User: The target is large ribosomal subunit protein bL25 from Actinobacillus pleuropneumoniae serotype 3.

Target (residues unprefixed): MSFKFEAEVRSAQGKGASRRLRHNGQVPAIIYGGNAEPVSIILDHDKVNNAQAHDAFYNEVLTIVVAGKEEQVKVQAIQRHPTKPKLVHLDFKRA

Starting antibody Fv (heavy H: and light L:, each numbered sequentially): VH: QVQLVQSGAEVKKPGASVKVSCKASGYTSDVTFINWVRQAPRQGLEWMGMIAEEIDDTRYAQKFKDRVTMTRDTSTSTVYMELSSLRSEDTAVYYCARSTSNLLSESNFKYWGQGTLVTVSS VL: DIVMTQTPLSLSVTPGQPASISCRSSESLVLYGEYNLLYWYLHKPGQPPQLLIYLASNRASGVPDRFSGSGSGTDFTLKISRVEAEDVGVYYCMQRFLFPRTFGGGTKVEIK

Here is the predicted structure of the unmutated complex.
Amino acid sequence: MSFKFEAEVRSAQGKGASRRLRHNGQVPAIIYGGNAEPVSIILDHDKVNNAQAHDAFYNEVLTIVVAGKEEQVKVQAIQRHPTKPKLVHLDFKRA
Amino acid sequence: QVQLVQSGAEVKKPGASVKVSCKASGYTSDVTFINWVRQAPRQGLEWMGMIAEEIDDTRYAQKFKDRVTMTRDTSTSTVYMELSSLRSEDTAVYYCARSTSNLLSESNFKYWGQGTLVTVSS
Amino acid sequence: DIVMTQTPLSLSVTPGQPASISCRSSESLVLYGEYNLLYWYLHKPGQPPQLLIYLASNRASGVPDRFSGSGSGTDFTLKISRVEAEDVGVYYCMQRFLFPRTFGGGTKVEIK
């Protein structure tokens, strides 16, 4: 199973920005590692949440498409909401 | 409002080590990094490395990797840069500067510490 | 390492006249086909570097509108439309496209 997610470079900043993204059905994440710059991105929450239910999501290299360009990554960490079935933040490390 | 405050000037002998601190204040929701940049007398700016404040991501310029160590103390929002085996050519002003993973933010490399003069003389 | 080449090394400018500084990188600085990861600074003695331009062409807040940046890929320009006495110092470009981050060699701007 191969996972591919569309992402945007994060433009939202300031106090409460992450909370507003999550309210709008998005989830913040970071891509880091390799020789390239760390980049904050925004993903569709429900697509990522559905994918993370599969073991392959954690075990395989994923593709994140940012502005039409592919990043090959592995999930490094997930922060989850303490009481709701929602994702709060994801860390992706370049493979 | 982001503010970076560095430790004071130091005078060292060749072969010694120096540890410069950079205390960050001000709120941010993004993953942040403290970068170290130095300027020797009559020289340009030179990036030495960086350390992330929230994730395990530390990078050193190849020139310094055998002599530099960057660490952090999250309880005090302070990062440290230690340079060992000092030589006279390490005499420089050392700056810390903040960057974030938010690519579009103007705050990237906008906020700098006041600079710390390190003098290496025999 | 990405080499950043600035020209000229120095400028002596009559007050009120324009100035132009070139920065060329050994590799393209474009991330995701869109973002030029190139920054411009003014460095005055006794002060930390002051950010002027981010992402090649965006003026940082508080920077006078006589400063502008342009260029893409490997070739970038900083322009000062009318040089003032407070603009004296050394100008640097910096790339953050690949590690290590690297600066140009600097361009010293002086008033005639």

Advisor: All structures and shifts in binding here are computed predictions, unconfirmed by measurement.

User: The first trial is H:S29D/L:E34L/L:F97V. H:S29 grazes R10 and G14, L:E34 grazes A67, and L:F97 skims N35 to E37. What happens?

Advisor: The trio is predicted to boost binding and becomes the current lead. All three contacts stay faint, and L:L98 leaves N35. Aspartate may suit the positive R10, but no single change can take credit.

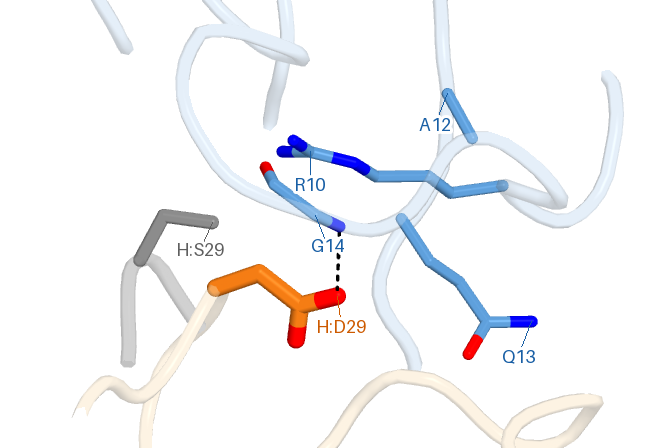
H:S29D near R10 and G14, with the old side chain gray, the new one orange and target residues blue. Dashes in these pictures mark polar contacts in a single prediction; some don't hold up in repeat predictions, and the text doesn't count them.

User: And H:Y27Q/L:V97L? H:Y27 brushes K15, and L:V97 skims N35 to E37.

Advisor: Predicted binding holds steady, so neither is kept. H:Q27 hydrogen-bonds to K15 and L:L97 pairs backbones with E37, perhaps offset by losing the H:D30 salt bridge to R10.

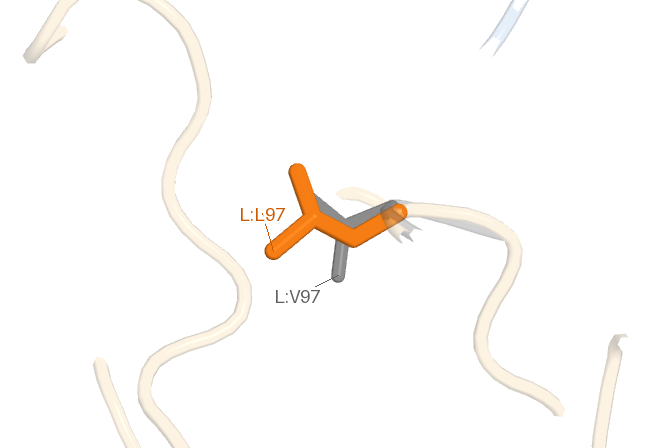
The L:V97L change.

User: What about H:E106N/L:Y32T? H:E106 grazes Q13, while L:Y32 lies against V9, V39, V66, K69 and E71, hydrogen-bonding to the last.

Advisor: This is predicted to diminish binding and is dropped. The H:N106 backbone bonds to Q13, but L:T32 rests only on A67. Threonine is probably too short to cover the valines and reach E71.

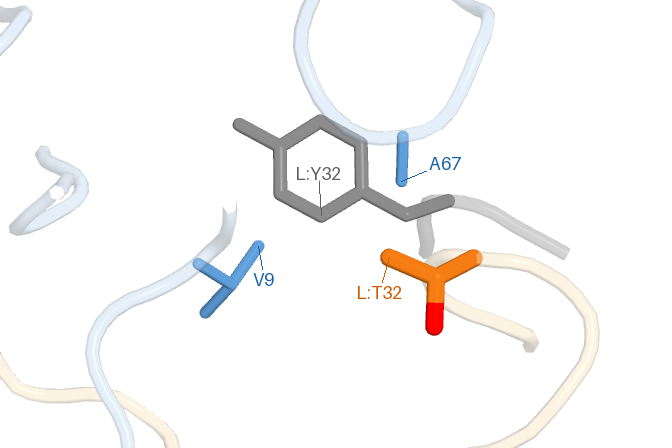
L:Y32T with V9 and A67, the old binder overlaid on the new pose.

User: Next is L:L31M/L:R96K. L:L31 just reaches V39, and L:R96 forms a salt bridge with E37.

Advisor: A predicted boost in binding makes this the current lead. L:M31 settles against E37 and V39, L:K96 keeps the bridge, and L:V97 gains a backbone bond to E37. Flexible methionine may fit better, though its effect is not isolated.

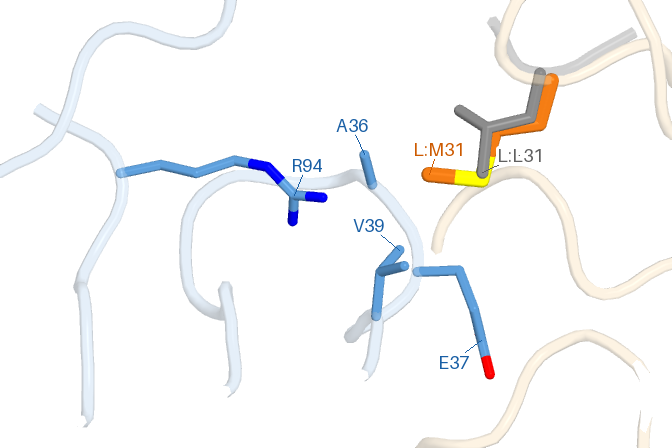
L:L31M beside E37 and V39.

User: How does L:K96R/L:V97L fare? Both old residues hold E37, by charge and by backbone respectively.

Advisor: Binding is predicted to stay level, and the current lead stands. Both interactions persist, suggesting that either positive side chain serves E37.

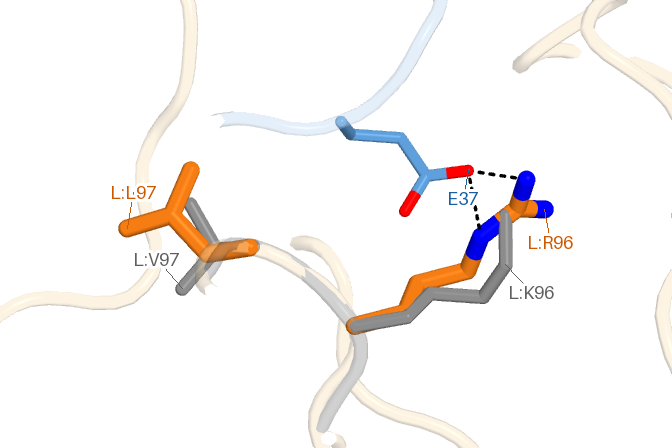
L:K96R/L:V97L with E37.

User: What of H:S99Y/L:G33S? H:S99 has no lasting contact, and L:G33 brushes K69.

Advisor: The pair is predicted to diminish binding slightly and is left behind. H:Y99 hydrogen-bonds to E37 and the P38 backbone, and L:S33 to K69. However, H:S101 loses P38, L:M31 loses V39, and L:V97 loses its backbone bond, so tyrosine may crowd an occupied area.

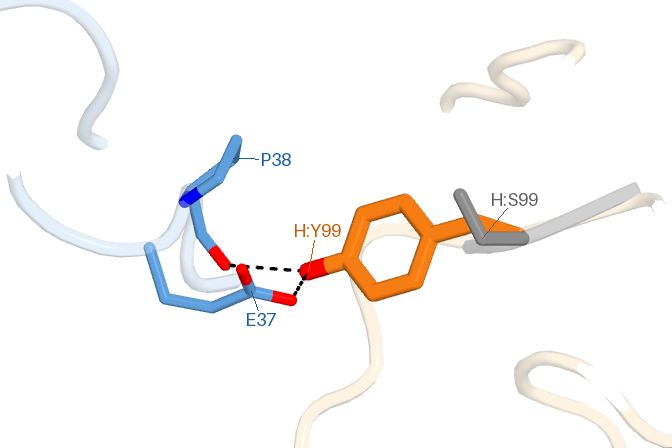
H:S99Y beside E37 and P38.

User: And H:D56I/H:T100Y, where the old residues only graze Y32 and E37, respectively?

Advisor: Little difference in binding is predicted, so the current lead remains. Both replacements still make only glancing contact, so their extra bulk apparently goes unused.

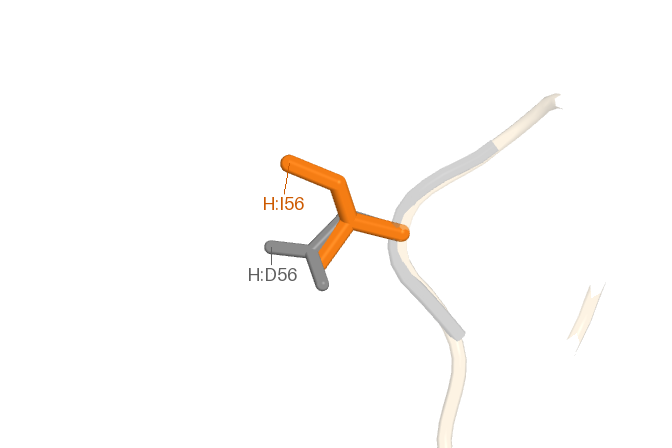
The H:D56I change.

User: What does H:T100H/H:S101H do? H:T100 grazes E37, while H:S101 sits against I30 and P38 and bonds to S40 through backbone and side chain.

Advisor: It is predicted to diminish binding greatly and is discarded. H:H100 bonds to Q13, and H:H101 keeps I30 and S40 but loses P38. H:Y27, H:V31 and H:N102 also lose contacts, suggesting that the rings displace neighboring residues.

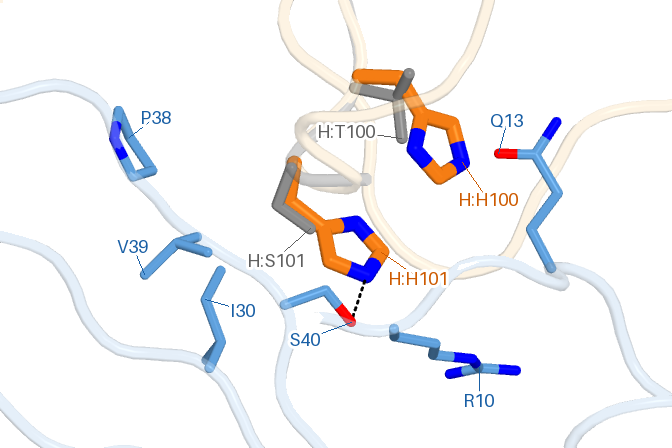
H:T100H/H:S101H among Q13, I30, P38 and S40.

User: Consider H:R59S/L:G33W/L:K96H. H:R59 touches G33 and bonds to the G34 backbone, L:G33 brushes K69, and L:K96 bridges to E37.

Advisor: Diminished binding is predicted, so none carries forward. L:W33 leans on K69, but H:S59 loses steady contact and L:H96 trades the salt bridge for a hydrogen bond. Losing arginine's reach or lysine's charge could be responsible.

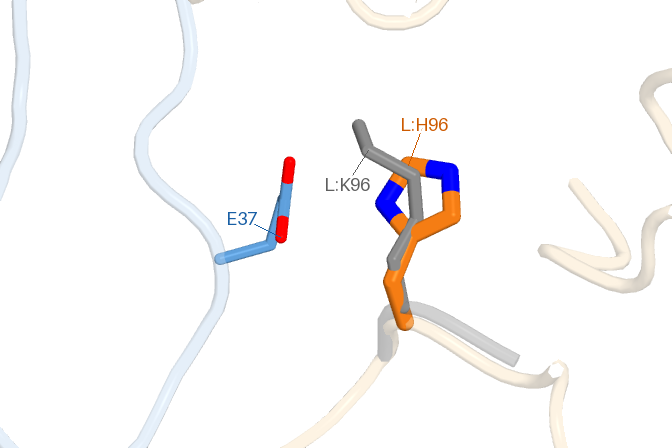
L:K96H beside E37.

User: How about H:I55N/H:N102Y/H:S105Y? H:I55 rests on Y32, H:N102 bonds to the A12 backbone, and H:S105 bonds to Q13.

Advisor: This set is predicted to diminish binding and is not kept. H:N55 lets go of Y32. H:Y102 lies against R10, Q13 and S40, and H:Y105 against Q13, but both hydrogen bonds vanish. This polar loop may prefer small polar partners.

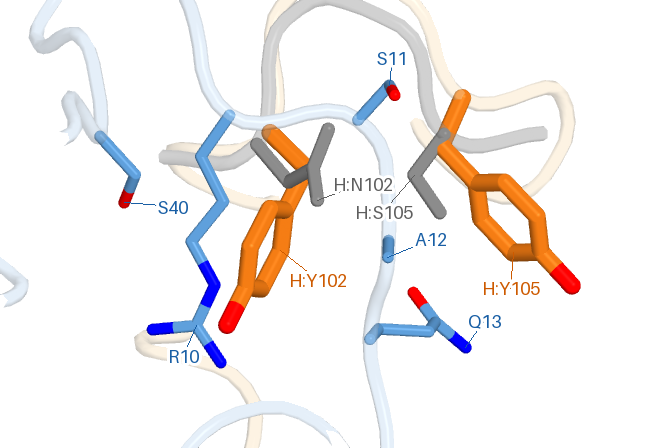
H:N102Y/H:S105Y with R10, A12, Q13 and S40.

User: And H:D57Y/L:R101Y? H:D57 contacts Y32, and L:R101 forms a salt bridge with E37.

Advisor: The current lead stays, with predicted binding essentially unchanged. H:Y57 covers Y32 and G33, while L:Y101 hydrogen-bonds to E37. The lost charge may be tolerable because L:K96 remains.

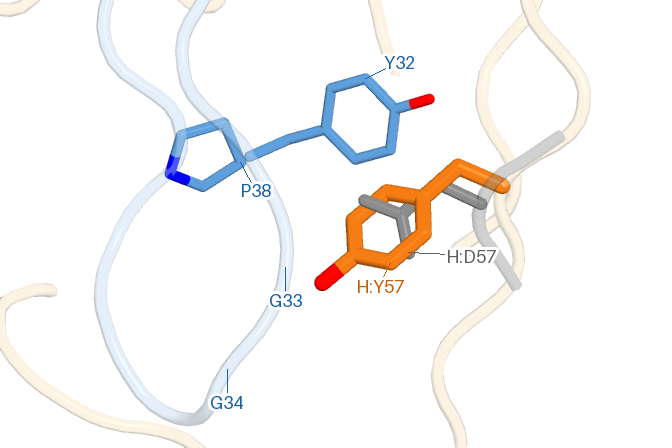
H:D57Y near Y32 and G33.

User: What follows from H:D29S/L:K96L? H:D29 lightly touches R10, G14 and S18, and L:K96 pairs with E37.

Advisor: Together they are predicted to diminish binding, and both are dropped. H:S29 stays peripheral, L:L96 hardly reaches E37, and H:D30 loses its bridge to R10. Weaker charge pairing at either site is a plausible cause.

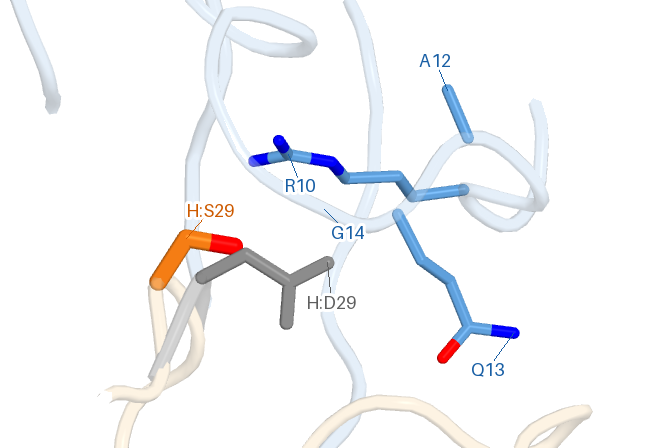
H:D29S near R10 and G14.

User: Next comes H:S101F/L:V97L. H:S101 meets I30, P38 and S40, and L:V97 pairs backbones with E37.

Advisor: This trial is predicted to diminish binding, leaving the current lead in place. Both backbone bonds survive and H:F101 adds Y32 and V39, but H:V31 loses I30 and H:Y27 loses K15. Since L:V97L appears in neutral trials, phenylalanine's bulk is the likelier cause.

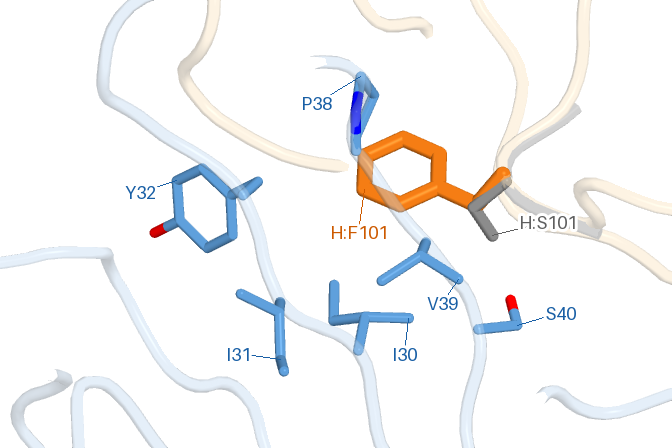
H:S101F among I30, Y32, P38 and V39.

User: What about H:S101A/L:L29V? That same serine meets I30, P38 and S40, while L:L29 has no stable contact.

Advisor: These changes are predicted to boost binding slightly and give the new current lead. H:A101 fits against I30, P38 and V39 and keeps the backbone bond to S40, while L:V29 stays off the target. A methyl group may suit this nonpolar spot, though L:V29 could act indirectly.

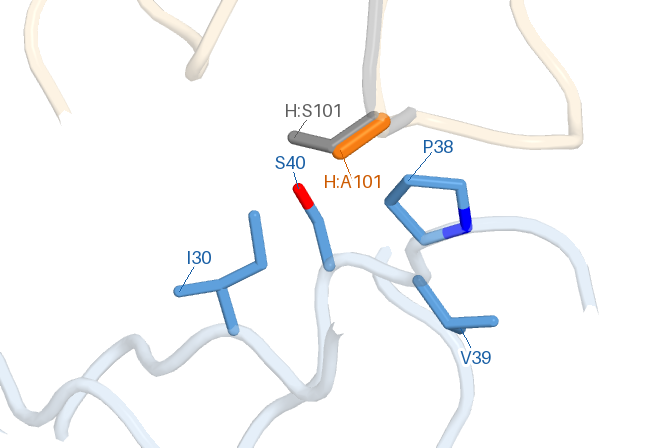
H:S101A with I30, P38, V39 and S40.

User: And H:I55R/H:D56Y/L:L98Q? H:I55 rests on Y32, H:D56 grazes it, and L:L98 touches A36.

Advisor: No appreciable shift in binding is predicted, so they are set aside. H:R55 bonds to H89 and bridges to D91, H:Y56 contacts I30, Y32 and D91, and L:Q98 bonds to N35. Contacts lost by H:D30, H:D57 and H:R59 may cancel these gains.

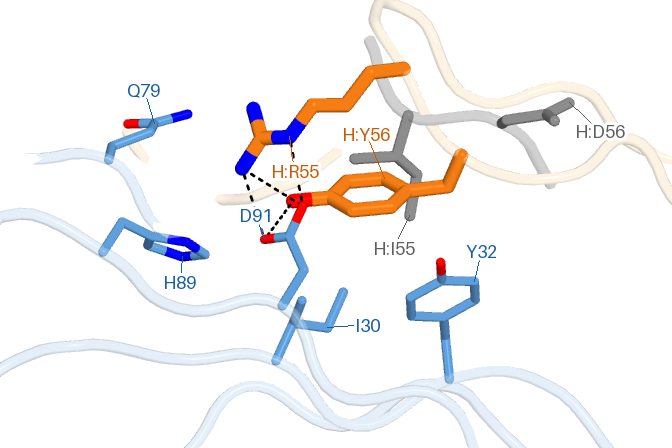
H:I55R/H:D56Y near I30, Y32, H89 and D91.

User: How does H:A101S/L:V97L compare? H:A101 sits against I30, P38 and V39, and L:V97 bonds to the E37 backbone.

Advisor: Predicted binding is about the same, and the current lead is retained. Those contacts persist and H:S101 adds a hydrogen bond to S40, suggesting that small size matters more here than the hydroxyl.

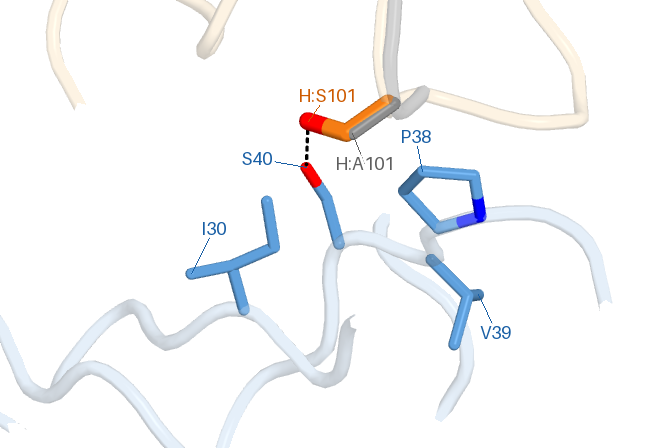
H:A101S with I30, P38, V39 and S40.

User: Which design is best overall?

Advisor: The one carrying H:S29D/H:S101A/L:L29V/L:L31M/L:E34L/L:R96K/L:F97V. This combination is predicted to boost binding greatly over the start, with a confidently modelled interface.

Final design: VH: QVQLVQSGAEVKKPGASVKVSCKASGYTDDVTFINWVRQAPRQGLEWMGMIAEEIDDTRYAQKFKDRVTMTRDTSTSTVYMELSSLRSEDTAVYYCARSTANLLSESNFKYWGQGTLVTVSS VL: DIVMTQTPLSLSVTPGQPASISCRSSESVVMYGLYNLLYWYLHKPGQPPQLLIYLASNRASGVPDRFSGSGSGTDFTLKISRVEAEDVGVYYCMQKVLFPRTFGGGTKVEIK

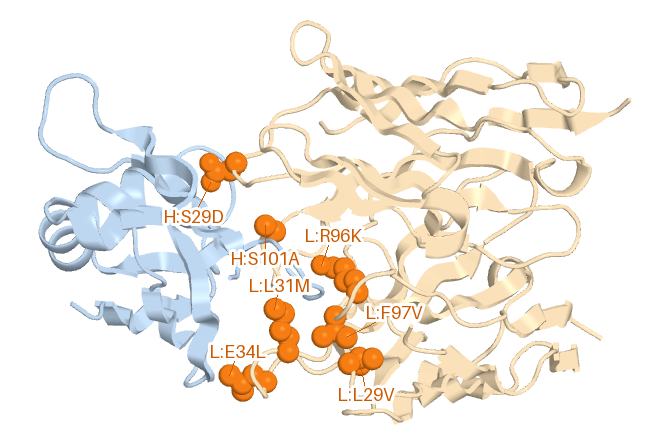
The final complex, with the target pale blue, the binder pale orange and changed side chains as orange spheres.

User: What does this target want from a binder?

Advisor: The predictions favor a close fit along N35 to S40, though grouped changes leave individual roles inferred. That means a small alanine or serine at H:101, lysine or arginine at L:96 facing E37, and backbone bonds from L:F99, L:V97 and H:A101 to N35, E37 and S40.

Around this core, they favor tyrosine at L:32 over the valine patch, methionine at L:31 against V39, and arginine at H:59 reaching G34. Acidic H:D29 and H:D30 complement R10, while small polar H:N102 and H:S105 suit A12 and Q13.

They argue against rings at H:101, a short side chain at L:32, and removing the charge at L:96. Added bulk seems to offer little when its new contacts displace existing ones.